# Antibody Fv design against a staphylococcal TetR-like protein

The target is a TetR-like C-terminal domain-containing protein from Staphylococcus.

Target sequence: MFLETMVHYWLDEGKLILLLLGDDSAQKAHIQMKKILQYNVELNLVPILNTKSLTTKEKYFLLIFMSNAIFGVLQDWVKRGCVETPKEVATIMNKIFENAFK

Starting Fv, with heavy (HC) and light (LC) chains each numbered sequentially: VH: QVQLVQSGAEVKKPGASVKVSCKASGYTFTDYAIHWVRQAPGQGLEWMGWILPLSGRTNYTQMFQGRVTMTRDTSISTAYMEVSRLRSDDTAVYYCARLMPGRGGGYFLDVWGKGTTVTVSS VL: QSALTQPPSASGSPGQSVTISCTGTSSDFASYYSVSWYQQHPGKAPKLMIYEVSKRPSGVPDRFSGSKSGNTASLTVSGLQAEDEADYYCSSLTILQKWVFGGGTKLTVL

Modelled complex:
């Protein structure tokens, strides 16, 4: 749900966000997009992840790891012309994260 | 029992700074954002900003950009809000509140501190 | 910044129903499910009454209900009781990731 909502949100913000995401030369925009993504991951994923065995520092590393992994997946998806639907992308990412955090 | 316990009332002169604390208990402090909201006498609620305790990232309302600083100390589960260059119209009750993400994808402020009264007078 | 628009006051007699409106722009309501309502008695901190447009937290009576149509959210208090006399605030999360409150409505029970 969170990842699908986030992917739809970026599509609904229009073509400019997608163009910038897929443009390797748009590094300043990518920095801002990563900050927004980290904010959303921290708000929506950190509270529901099973992190009770992690220290604060370990949780922070997890936040950075997930945020960059999601960004990389979305960037590749756009560069491939969005051939999967937003729901497919979100479902795949959810499955990967569920298996990684068992 | 989830609680946000705030520091006591403050009296300040114009031009000074005030730093209010908000200690969380009964939940994992680093899991949820803390919002700061103020209320001048006889007035409504005014959102000031939030801090994400895990990262320390902040988001301030435009009116307070440059005058407010929100910080936290995760080792004691405490958030802080500091207002500098105080004016008499900064006289207000200052609340901290916990942000909850809902299952439906919405956000809401489910637990509030009791408030800290800050009085700015000459 | 922009505030959500609420009537400054509302009133009803015991046992009646009152509806408080909360109007904003589409960008004010960009996070559709982030509409929430807070009750505040004098000298007290706000208390969450409705979240995610229409859900009630545990301990809030079912005579409090919420809804949203277009850019107007509504809080309905049915079966009015004396203790319902308080200030009520709506809130939302805007497209800029800023939190916004309504101006507040003073509910009087006659």
């Amino acid at each position: 749900m969170f990842l699908e909502t986030m992917v739809h949100y970026w599509l609904d913000e229009g073509k400019l966000i997608l163009l910038l995401l897929g443009d390797d030369s748009a590094q300043k925009a990518h920095i801002q997009m990563k900050k927004i993504l980290q904010y959303n991951v921290e708000l929506n994923l950190v509270p529901i992840l099973n992190t009770k065995s992690l220290t604060t520092k370990e949780k922070y590393f997890l936040l950075i790891f997930m945020s960059n992994a999601i960004f990389g997946v979305l960037q590749d998806w756009v560069k491939r012309g969005c051939v999967e639907t937003p729901k497919e992308v979100a479902t795949i990412m959810n499955k990967i994260f569920e298996n990684a955090f068992k | 029992q989830v609680q946000l316990v705030q520091s006591g009332a403050e009296v300040k002169k114009p031009g000074a700074s005030v730093k209010v604390s908000c200690k969380a208990s009964g939940y994992t402090f680093t899991d949820y954002a803390i919002h700061w909201v103020r209320q001048a006498p006889g007035q409504g609620l005014e959102w000031m900003g939030w801090i994400l305790p895990l990262s320390g990232r902040t988001n301030y309302t435009q009116m307070f950009q440059g005058r407010v600083t929100m910080t936290r100390d995760t080792s004691i589960s405490t958030a802080y809000m500091e207002v500098s260059r105080l004016r008499s119209d900064d006289t207000a009750v200052y609340y901290c509140a916990r942000l909850m993400p809902g299952r439906g994808g919405g956000y809401f402020l489910d637990v509030w501190g009791k408030g800290t009264t800050v009085t700015v007078s000459s | 910044q922009s505030a959500l628009t609420q009537p400054p006051s509302a009133s009803g007699s015991p046992g009646q129903s009152v509806t408080i409106s909360c109007t904003g722009t589409s960008s004010d309501f960009a996070s559709y499910y982030s509409v929430s309502w807070y009750q505040q008695h004098p000298g007290k901190a706000p208390k969450l009454m409705i979240y995610e447009v229409s859900k009630r937290p545990s301990g809030v009576p079912d005579r409090f209900s919420g809804s949203k149509s277009g850019n107007t959210a509504s809080l309905t208090v049915s079966g009015l009781q004396a203790e319902d006399e308080a200030d009520y605030y709506c809130s939302s999360l805007t497209i800029l990731q800023k939190w916004v409150f309504g101006g507040g409505t003073k509910l009087t029970v006659l």

All structures and binding effects described here are computed, and none has been measured.

## 1. HC L54K and HC R57T

In silico, HC L54K with HC R57T should lower affinity for the target sharply. In the baseline, HC Leu54 in CDR-H2 lies against target Val46, Lys59, Tyr60 and Leu63, with a backbone hydrogen bond to target Glu42, while HC Arg57 rests on target Lys35. The variant has no reliable placement. A positive charge beside target Lys59 may be unfavorable, but the two replacements cannot be separated. The baseline stays.

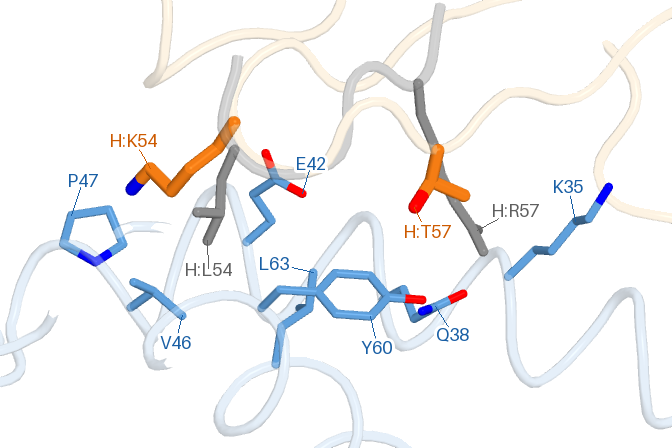
HC L54K and HC R57T near target Lys35, Glu42, Tyr60 and Leu63, with old side chains in gray, new ones in orange and target residues in blue. Each close-up shows one of several predicted models, with close polar atoms joined by dashes; the text counts only contacts that most of the models share.

## 2. HC P53L and LC W99E

Where HC P53L and LC W99E are made, predicted affinity climbs. HC position 53 only grazes target Glu42 as either proline or leucine, and LC position 99 in CDR-L3 has no lasting target contact before or after. The neighboring HC Leu54 does gain packing against target Glu42, perhaps because removing the proline lets the loop settle. Both replacements enter the baseline.

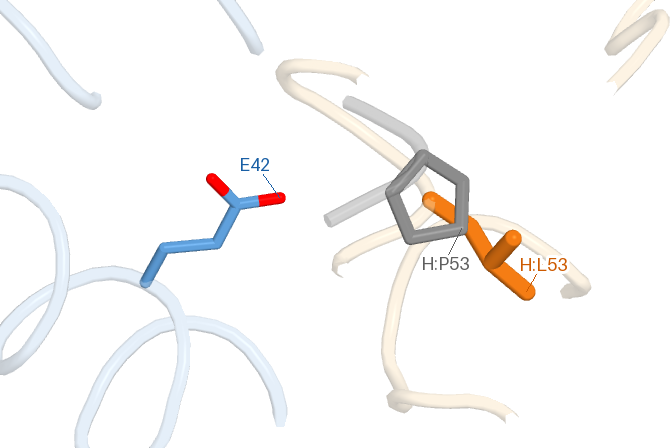
HC P53L beside target Glu42.

## 3. HC D31P and HC R103E

Once HC D31P and HC R103E are introduced, the modelled interaction weakens greatly. HC Asp31 in CDR-H1 sits against target Pro47 and forms a salt bridge with target Lys59, whereas HC Arg103 in CDR-H3 only brushes target Met1. The variant cannot be positioned with confidence. Proline removes a backbone NH and may distort CDR-H1, though the charge reversal in CDR-H3 could also contribute. Neither is kept.

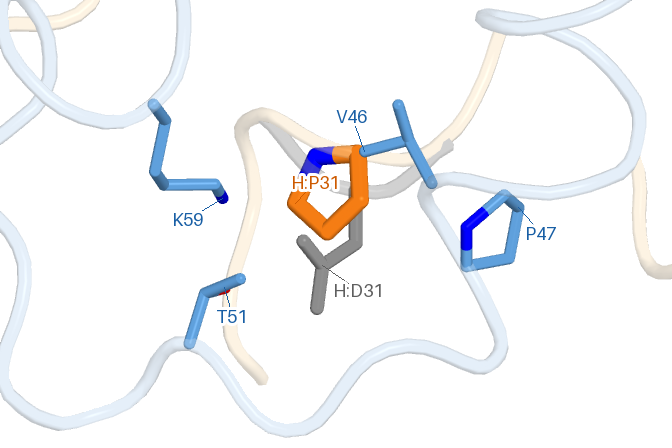
HC D31P, with the variant laid onto the earlier pose, near target Val46, Pro47 and Lys59.

## 4. HC Y32F and HC L53R

In terms of predicted binding, HC Y32F with HC L53R falls far behind the baseline. HC Tyr32 leans on target Pro47, and HC Leu53 makes only glancing contact with target Glu42. No dependable binding mode emerges for the variant. Phenylalanine keeps the ring and arginine might be expected to suit a nearby glutamate, so the contacts do not explain the loss. The pair is dropped.

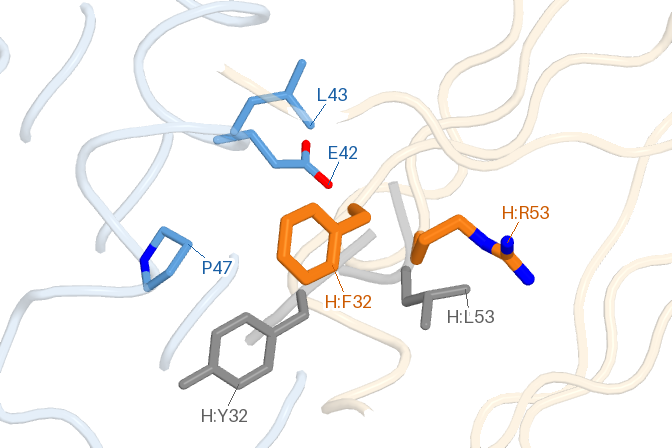
HC Y32F and HC L53R near target Glu42, Leu43 and Pro47.

## 5. HC L54A and HC L99F

HC L54A with HC L99F is expected to leave the binder holding the target much less tightly. Alanine is too short to span the surface that HC Leu54 covers, from target Glu42 to Leu63. Phenylalanine adds bulk where HC Leu99, in CDR-H3, meets target Leu43. A gap at one site or crowding at the other could explain why the variant finds no convincing pose. The baseline is unchanged.

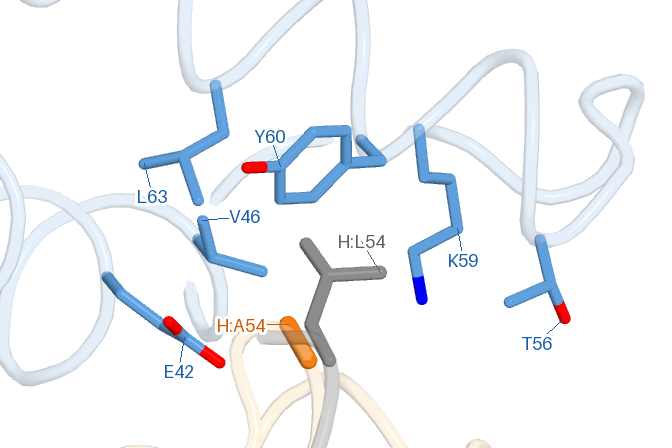
HC L54A, with the variant laid onto the earlier pose, near target Glu42, Val46, Lys59, Tyr60 and Leu63.

## 6. HC L52W and HC L53Y

The prediction for HC L52W with HC L53Y is a major setback. HC Leu52 fits against target Tyr39, Glu42 and Leu43, with HC Leu53 just reaching target Glu42. The variant's placement is uncertain. Two adjacent aromatic side chains may be more than CDR-H2 can accommodate against this helix. Both leucines stay.

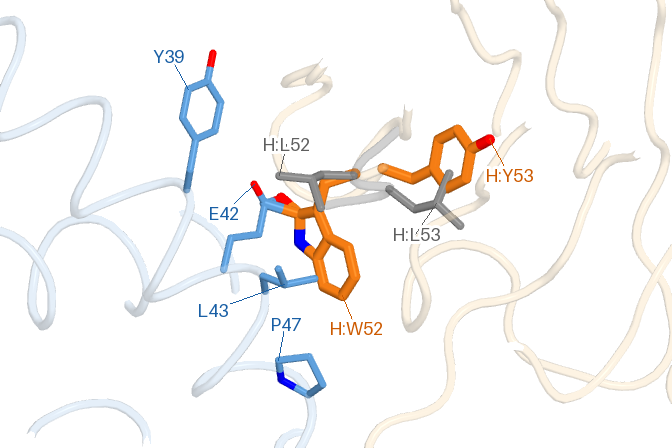
HC L52W and HC L53Y near target Tyr39, Glu42 and Leu43.

## 7. HC L54G and LC I95L

In silico, HC L54G with LC I95L should reduce affinity substantially. Glycine removes the whole side chain that contacts target Glu42, Val46, Lys59, Tyr60 and Leu63, and it makes the loop more flexible. LC Ile95 only skims target Asn40, and leucine is a conservative substitute. The glycine is therefore the likelier reason that no reliable pose appears, although it is not tested alone. Neither replacement is retained.

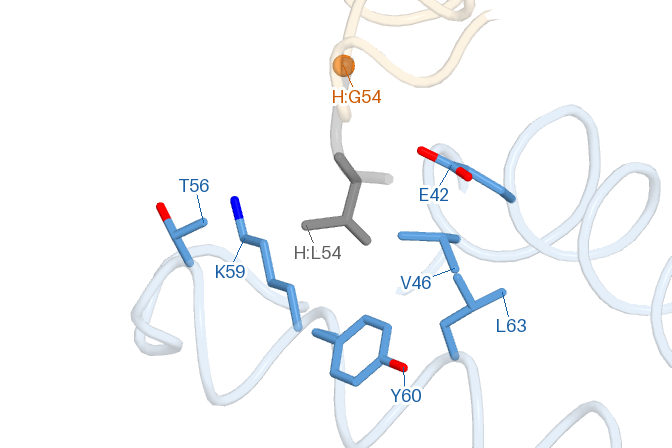
HC L54G near target Glu42, Val46, Lys59, Tyr60 and Leu63.

## 8. HC L54I and HC S55T

Where HC L54I and HC S55T are made, computed affinity is roughly preserved. HC Ile54 reproduces the leucine's packing and its backbone hydrogen bond to target Glu42. HC Thr55 keeps both the backbone and side-chain hydrogen bonds from HC Ser55 to that glutamate, and adds packing on target Glu42 and Tyr60. Similar size and a conserved hydroxyl probably explain the tolerance. With no clear gain, the baseline stands.

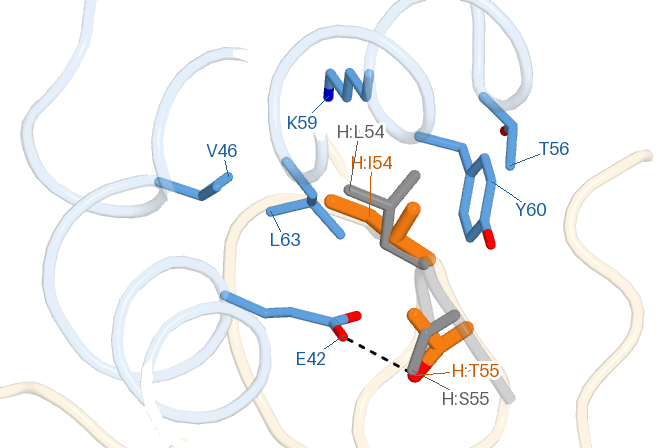
HC L54I and HC S55T near target Glu42, Val46, Lys59, Tyr60 and Leu63.

## 9. HC T30A and HC L52A

Once HC T30A and HC L52A are introduced, the predicted interaction weakens. HC Ala30 lacks the hydroxyl with which threonine bonds to target Lys59. HC Ala52 gives up the leucine's packing on target Tyr39 and Leu43 and scarcely reaches target Glu42.

The binder shifts, so that HC Pro101 moves from target Pro47 to Asn44 and HC Tyr107 gains a hydrogen bond to target Asn40. These new contacts apparently fail to compensate, and the pair is discarded.

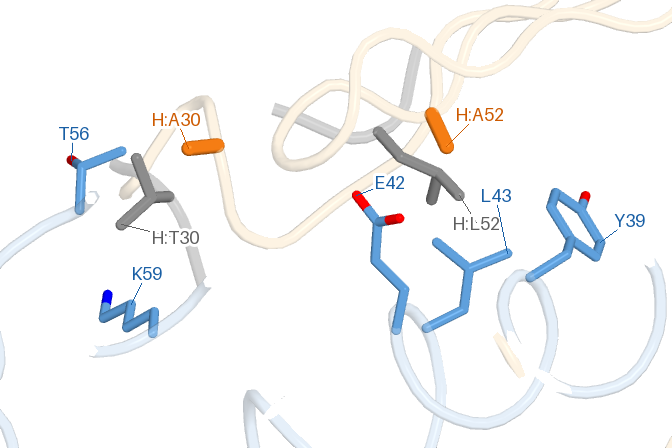
HC L52A and HC T30A near target Tyr39, Glu42, Leu43 and Lys59.

## 10. HC G105L and LC L93I

In terms of modelled binding, HC G105L with LC L93I improves on the baseline. HC Gly105 in CDR-H3 has no stable target contact, but leucine there reaches target Phe2, Thr5 and Asn40. LC position 93 has no persistent contact in either form. The new, partly hydrophobic patch is the likely source of the gain, though the replacements are only tested together.

Some contacts disappear: the hydrogen bond from HC Thr30 to target Lys59, and the packing of HC Leu54 on target Val46 and HC Pro101 on target Pro47. Both replacements are carried forward.

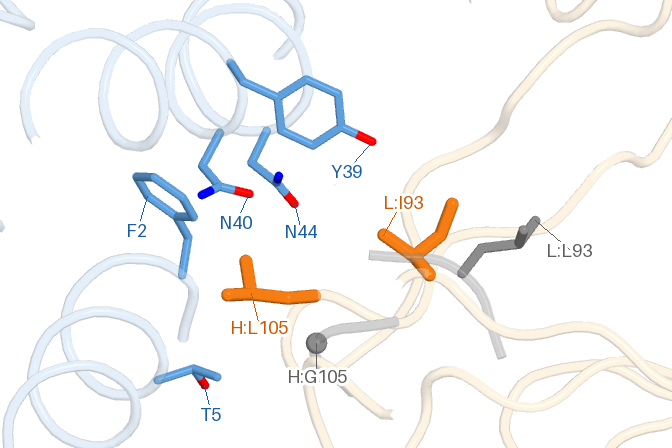
HC G105L and LC L93I, with the old binder laid onto the new pose, near target Phe2, Thr5, Tyr39 and Asn40.

## 11. HC L54P and HC Y107I

HC L54P with HC Y107I is predicted to leave the binder far less tightly bound. In this baseline, HC Tyr107 in CDR-H3 lies against target Tyr39 and Leu43 and hydrogen bonds to target Asn40 and Asn44, bonds that an isoleucine side chain cannot make. Proline constrains the backbone just where HC Leu54 bonds to target Glu42. The variant has no trustworthy pose, plausibly because two anchors are disturbed at once. The baseline stays.

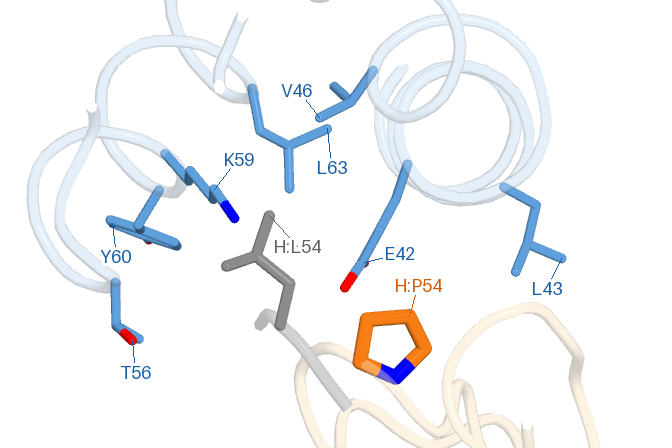
HC L54P near target Glu42, Lys59, Tyr60 and Leu63.

## 12. HC L52F and HC L99D

The computed result for HC L52F with HC L99D is a large setback. The binder adopts a different pose, in which HC Phe52 keeps the leucine's contacts with target Glu42 and Leu43 but trades target Tyr39 for Leu63. HC Leu99 only grazes target Tyr39 and Leu43, whereas HC Asp99 packs against and hydrogen bonds to that tyrosine. The larger ring may force the rearrangement, and burying a carboxylate could cost more than the new bond returns. Neither is adopted.

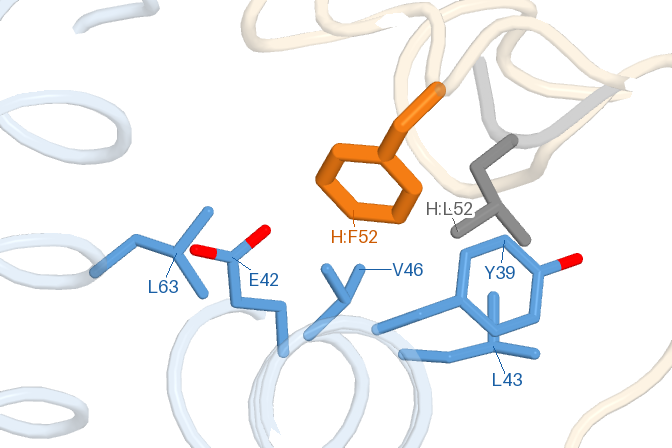
HC L52F near target Tyr39, Glu42, Leu43 and Leu63.

## 13. HC Y107I and LC I93W

In silico, HC Y107I with LC I93W should lower affinity. HC Ile107 loses the tyrosine's hydrogen bonds to target Asn40 and Asn44 and keeps only faint contact with target Tyr39 and Leu43. LC Trp93 reaches target Tyr39, unlike the isoleucine it replaces, and HC Leu99 gains packing on target Leu43. The extra packing seems a poor substitute for a residue that serves both the polar and nonpolar parts of this helix. The baseline is retained.

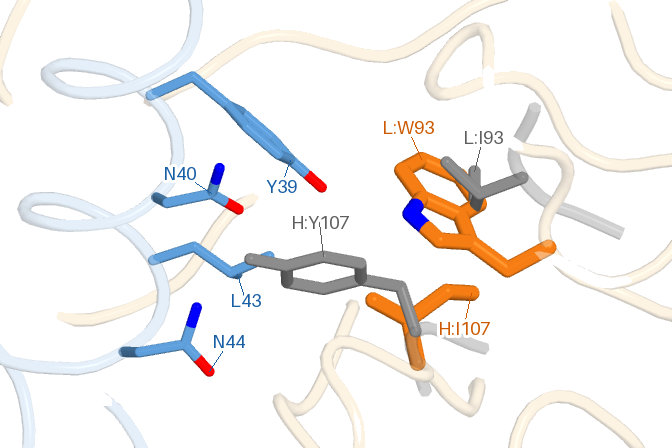
HC Y107I and LC I93W near target Tyr39, Asn40, Leu43 and Asn44.

## 14. HC L52T and HC L99Y

Where HC L52T and HC L99Y are made, predicted affinity drops steeply. HC Thr52 still touches target Tyr39 and Glu42 and adds a hydrogen bond to the glutamate, but loses the leucine's contact with target Leu43. HC Tyr99, like leucine, only brushes target Tyr39 and Leu43. Reduced hydrophobic coverage may contribute, though these modest contact changes do not account for so large a loss. Both replacements are set aside.

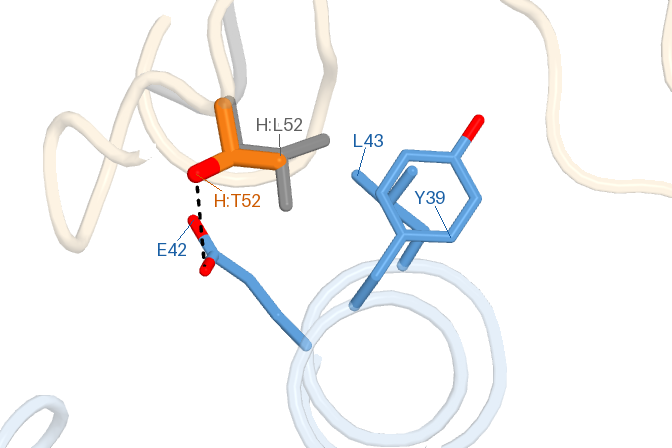
HC L52T near target Tyr39, Glu42 and Leu43.

## 15. LC A30F and LC Q97I

Once LC A30F and LC Q97I are introduced, the modelled interaction remains about as strong. Neither original residue has a consistent target contact in this baseline. LC Phe30 in CDR-L1 now meets target Tyr9, as does its neighbor LC Ser31. LC Ile97 in CDR-L3 rests on target Ile36 and Tyr39, and HC Leu99 also settles against target Tyr39. The contacts do not show why this added packing brings no benefit. The baseline stands.

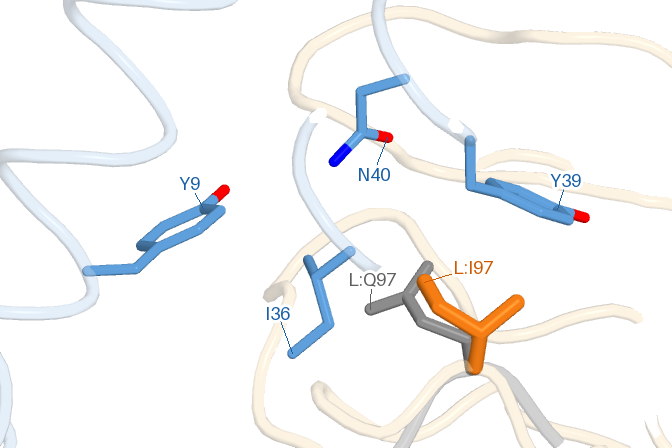
LC Q97I near target Tyr9, Ile36, Tyr39 and Asn40.

## 16. HC L54Q and HC R57Q

In terms of predicted binding, HC L54Q with HC R57Q is about level with the baseline. HC Gln54 keeps the backbone hydrogen bond to target Glu42 and the packing on target Glu42 and Lys59, but loses target Tyr60 and Leu63. HC Gln57 forms a hydrogen bond to target Gln38, where arginine only skims target Lys35, Gln38 and Tyr39. The changes may offset each other, or HC position 54 may simply accept an uncharged side chain near leucine's size. Neither is carried forward.

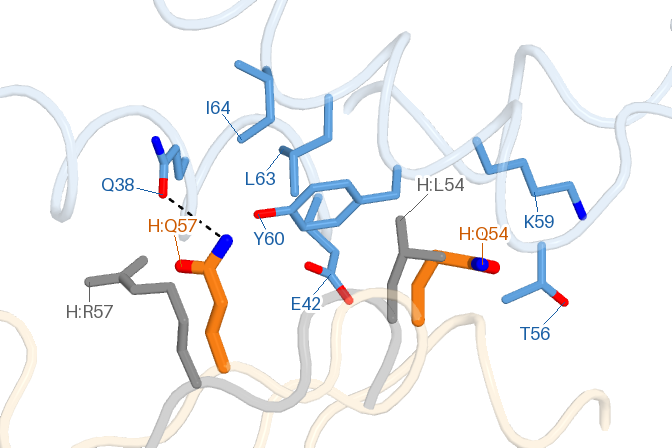
HC L54Q and HC R57Q near target Gln38, Glu42, Lys59, Tyr60 and Leu63.

## 17. HC D31N and LC Y32S

HC D31N with LC Y32S is expected to leave the binder holding the target more tightly. By this step, HC Asp31 no longer shows its salt bridge to target Lys59 and simply rests on target Pro47, as HC Asn31 also does. LC position 32 has no steady contact as tyrosine or serine. Removing an unpaired charge could help, but the contacts leave the gain unexplained. Both replacements join the baseline.

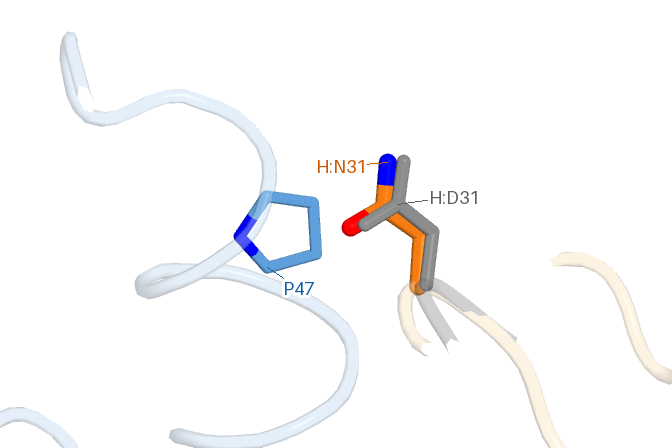
HC D31N beside target Pro47.

## The resulting design and what the target favors

The best design carries HC D31N, P53L and G105L together with LC Y32S, L93I and W99E. It is predicted to bind far better than the starting Fv, and its interface is modelled with confidence.

Final sequence: VH: QVQLVQSGAEVKKPGASVKVSCKASGYTFTNYAIHWVRQAPGQGLEWMGWILLLSGRTNYTQMFQGRVTMTRDTSISTAYMEVSRLRSDDTAVYYCARLMPGRGLGYFLDVWGKGTTVTVSS VL: QSALTQPPSASGSPGQSVTISCTGTSSDFASSYSVSWYQQHPGKAPKLMIYEVSKRPSGVPDRFSGSKSGNTASLTVSGLQAEDEADYYCSSITILQKEVFGGGTKLTVL

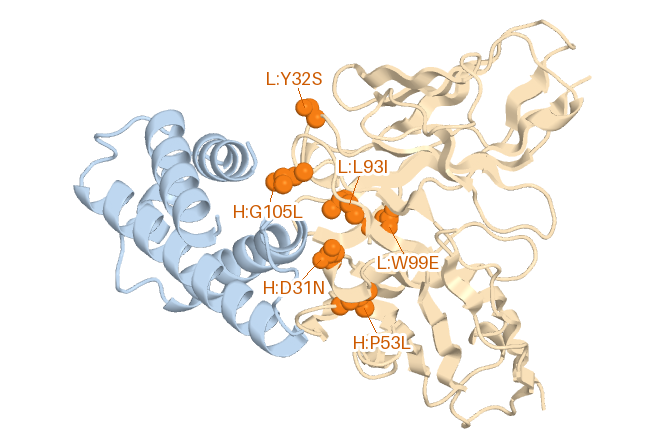
The whole final complex, with the target in pale blue, the binder in pale orange and side chains that differ from the start as orange spheres.

The predictions favor a binder that grips the target helix around Tyr39, Glu42 and Leu43, mainly through its heavy chain. HC Trp50 and LC Gln97 contact target Tyr39, HC Ala33 meets target Leu43, and HC Leu52 spans all three. Leucine appears best at HC position 52, since every pair containing a smaller or aromatic residue there fares worse. Target Glu42 is served by backbone hydrogen bonds from HC positions 54 and 55 and by a hydroxyl at 55, from serine or threonine. HC position 54, facing target Lys59, Tyr60 and Leu63, seems to need a medium-sized, uncharged side chain such as leucine, isoleucine or glutamine.

In CDR-H3, the models favor tyrosine at HC position 107, which combines packing with hydrogen bonds to target Asn40 and Asn44, and leucine at 105 to reach target Phe2 and Thr5. At the edges, HC Asn31 rests on target Pro47 and HC Arg57 bonds to target Gln38.

Because replacements come in pairs, the warnings are inferences. The predictions argue against glycine, alanine, proline or lysine at HC position 54, proline at 31, arginine or tyrosine at 53, aromatic residues or aspartate at 99, and isoleucine at 107. They also suggest that extra light-chain packing is worth less than keeping the heavy-chain anchors intact.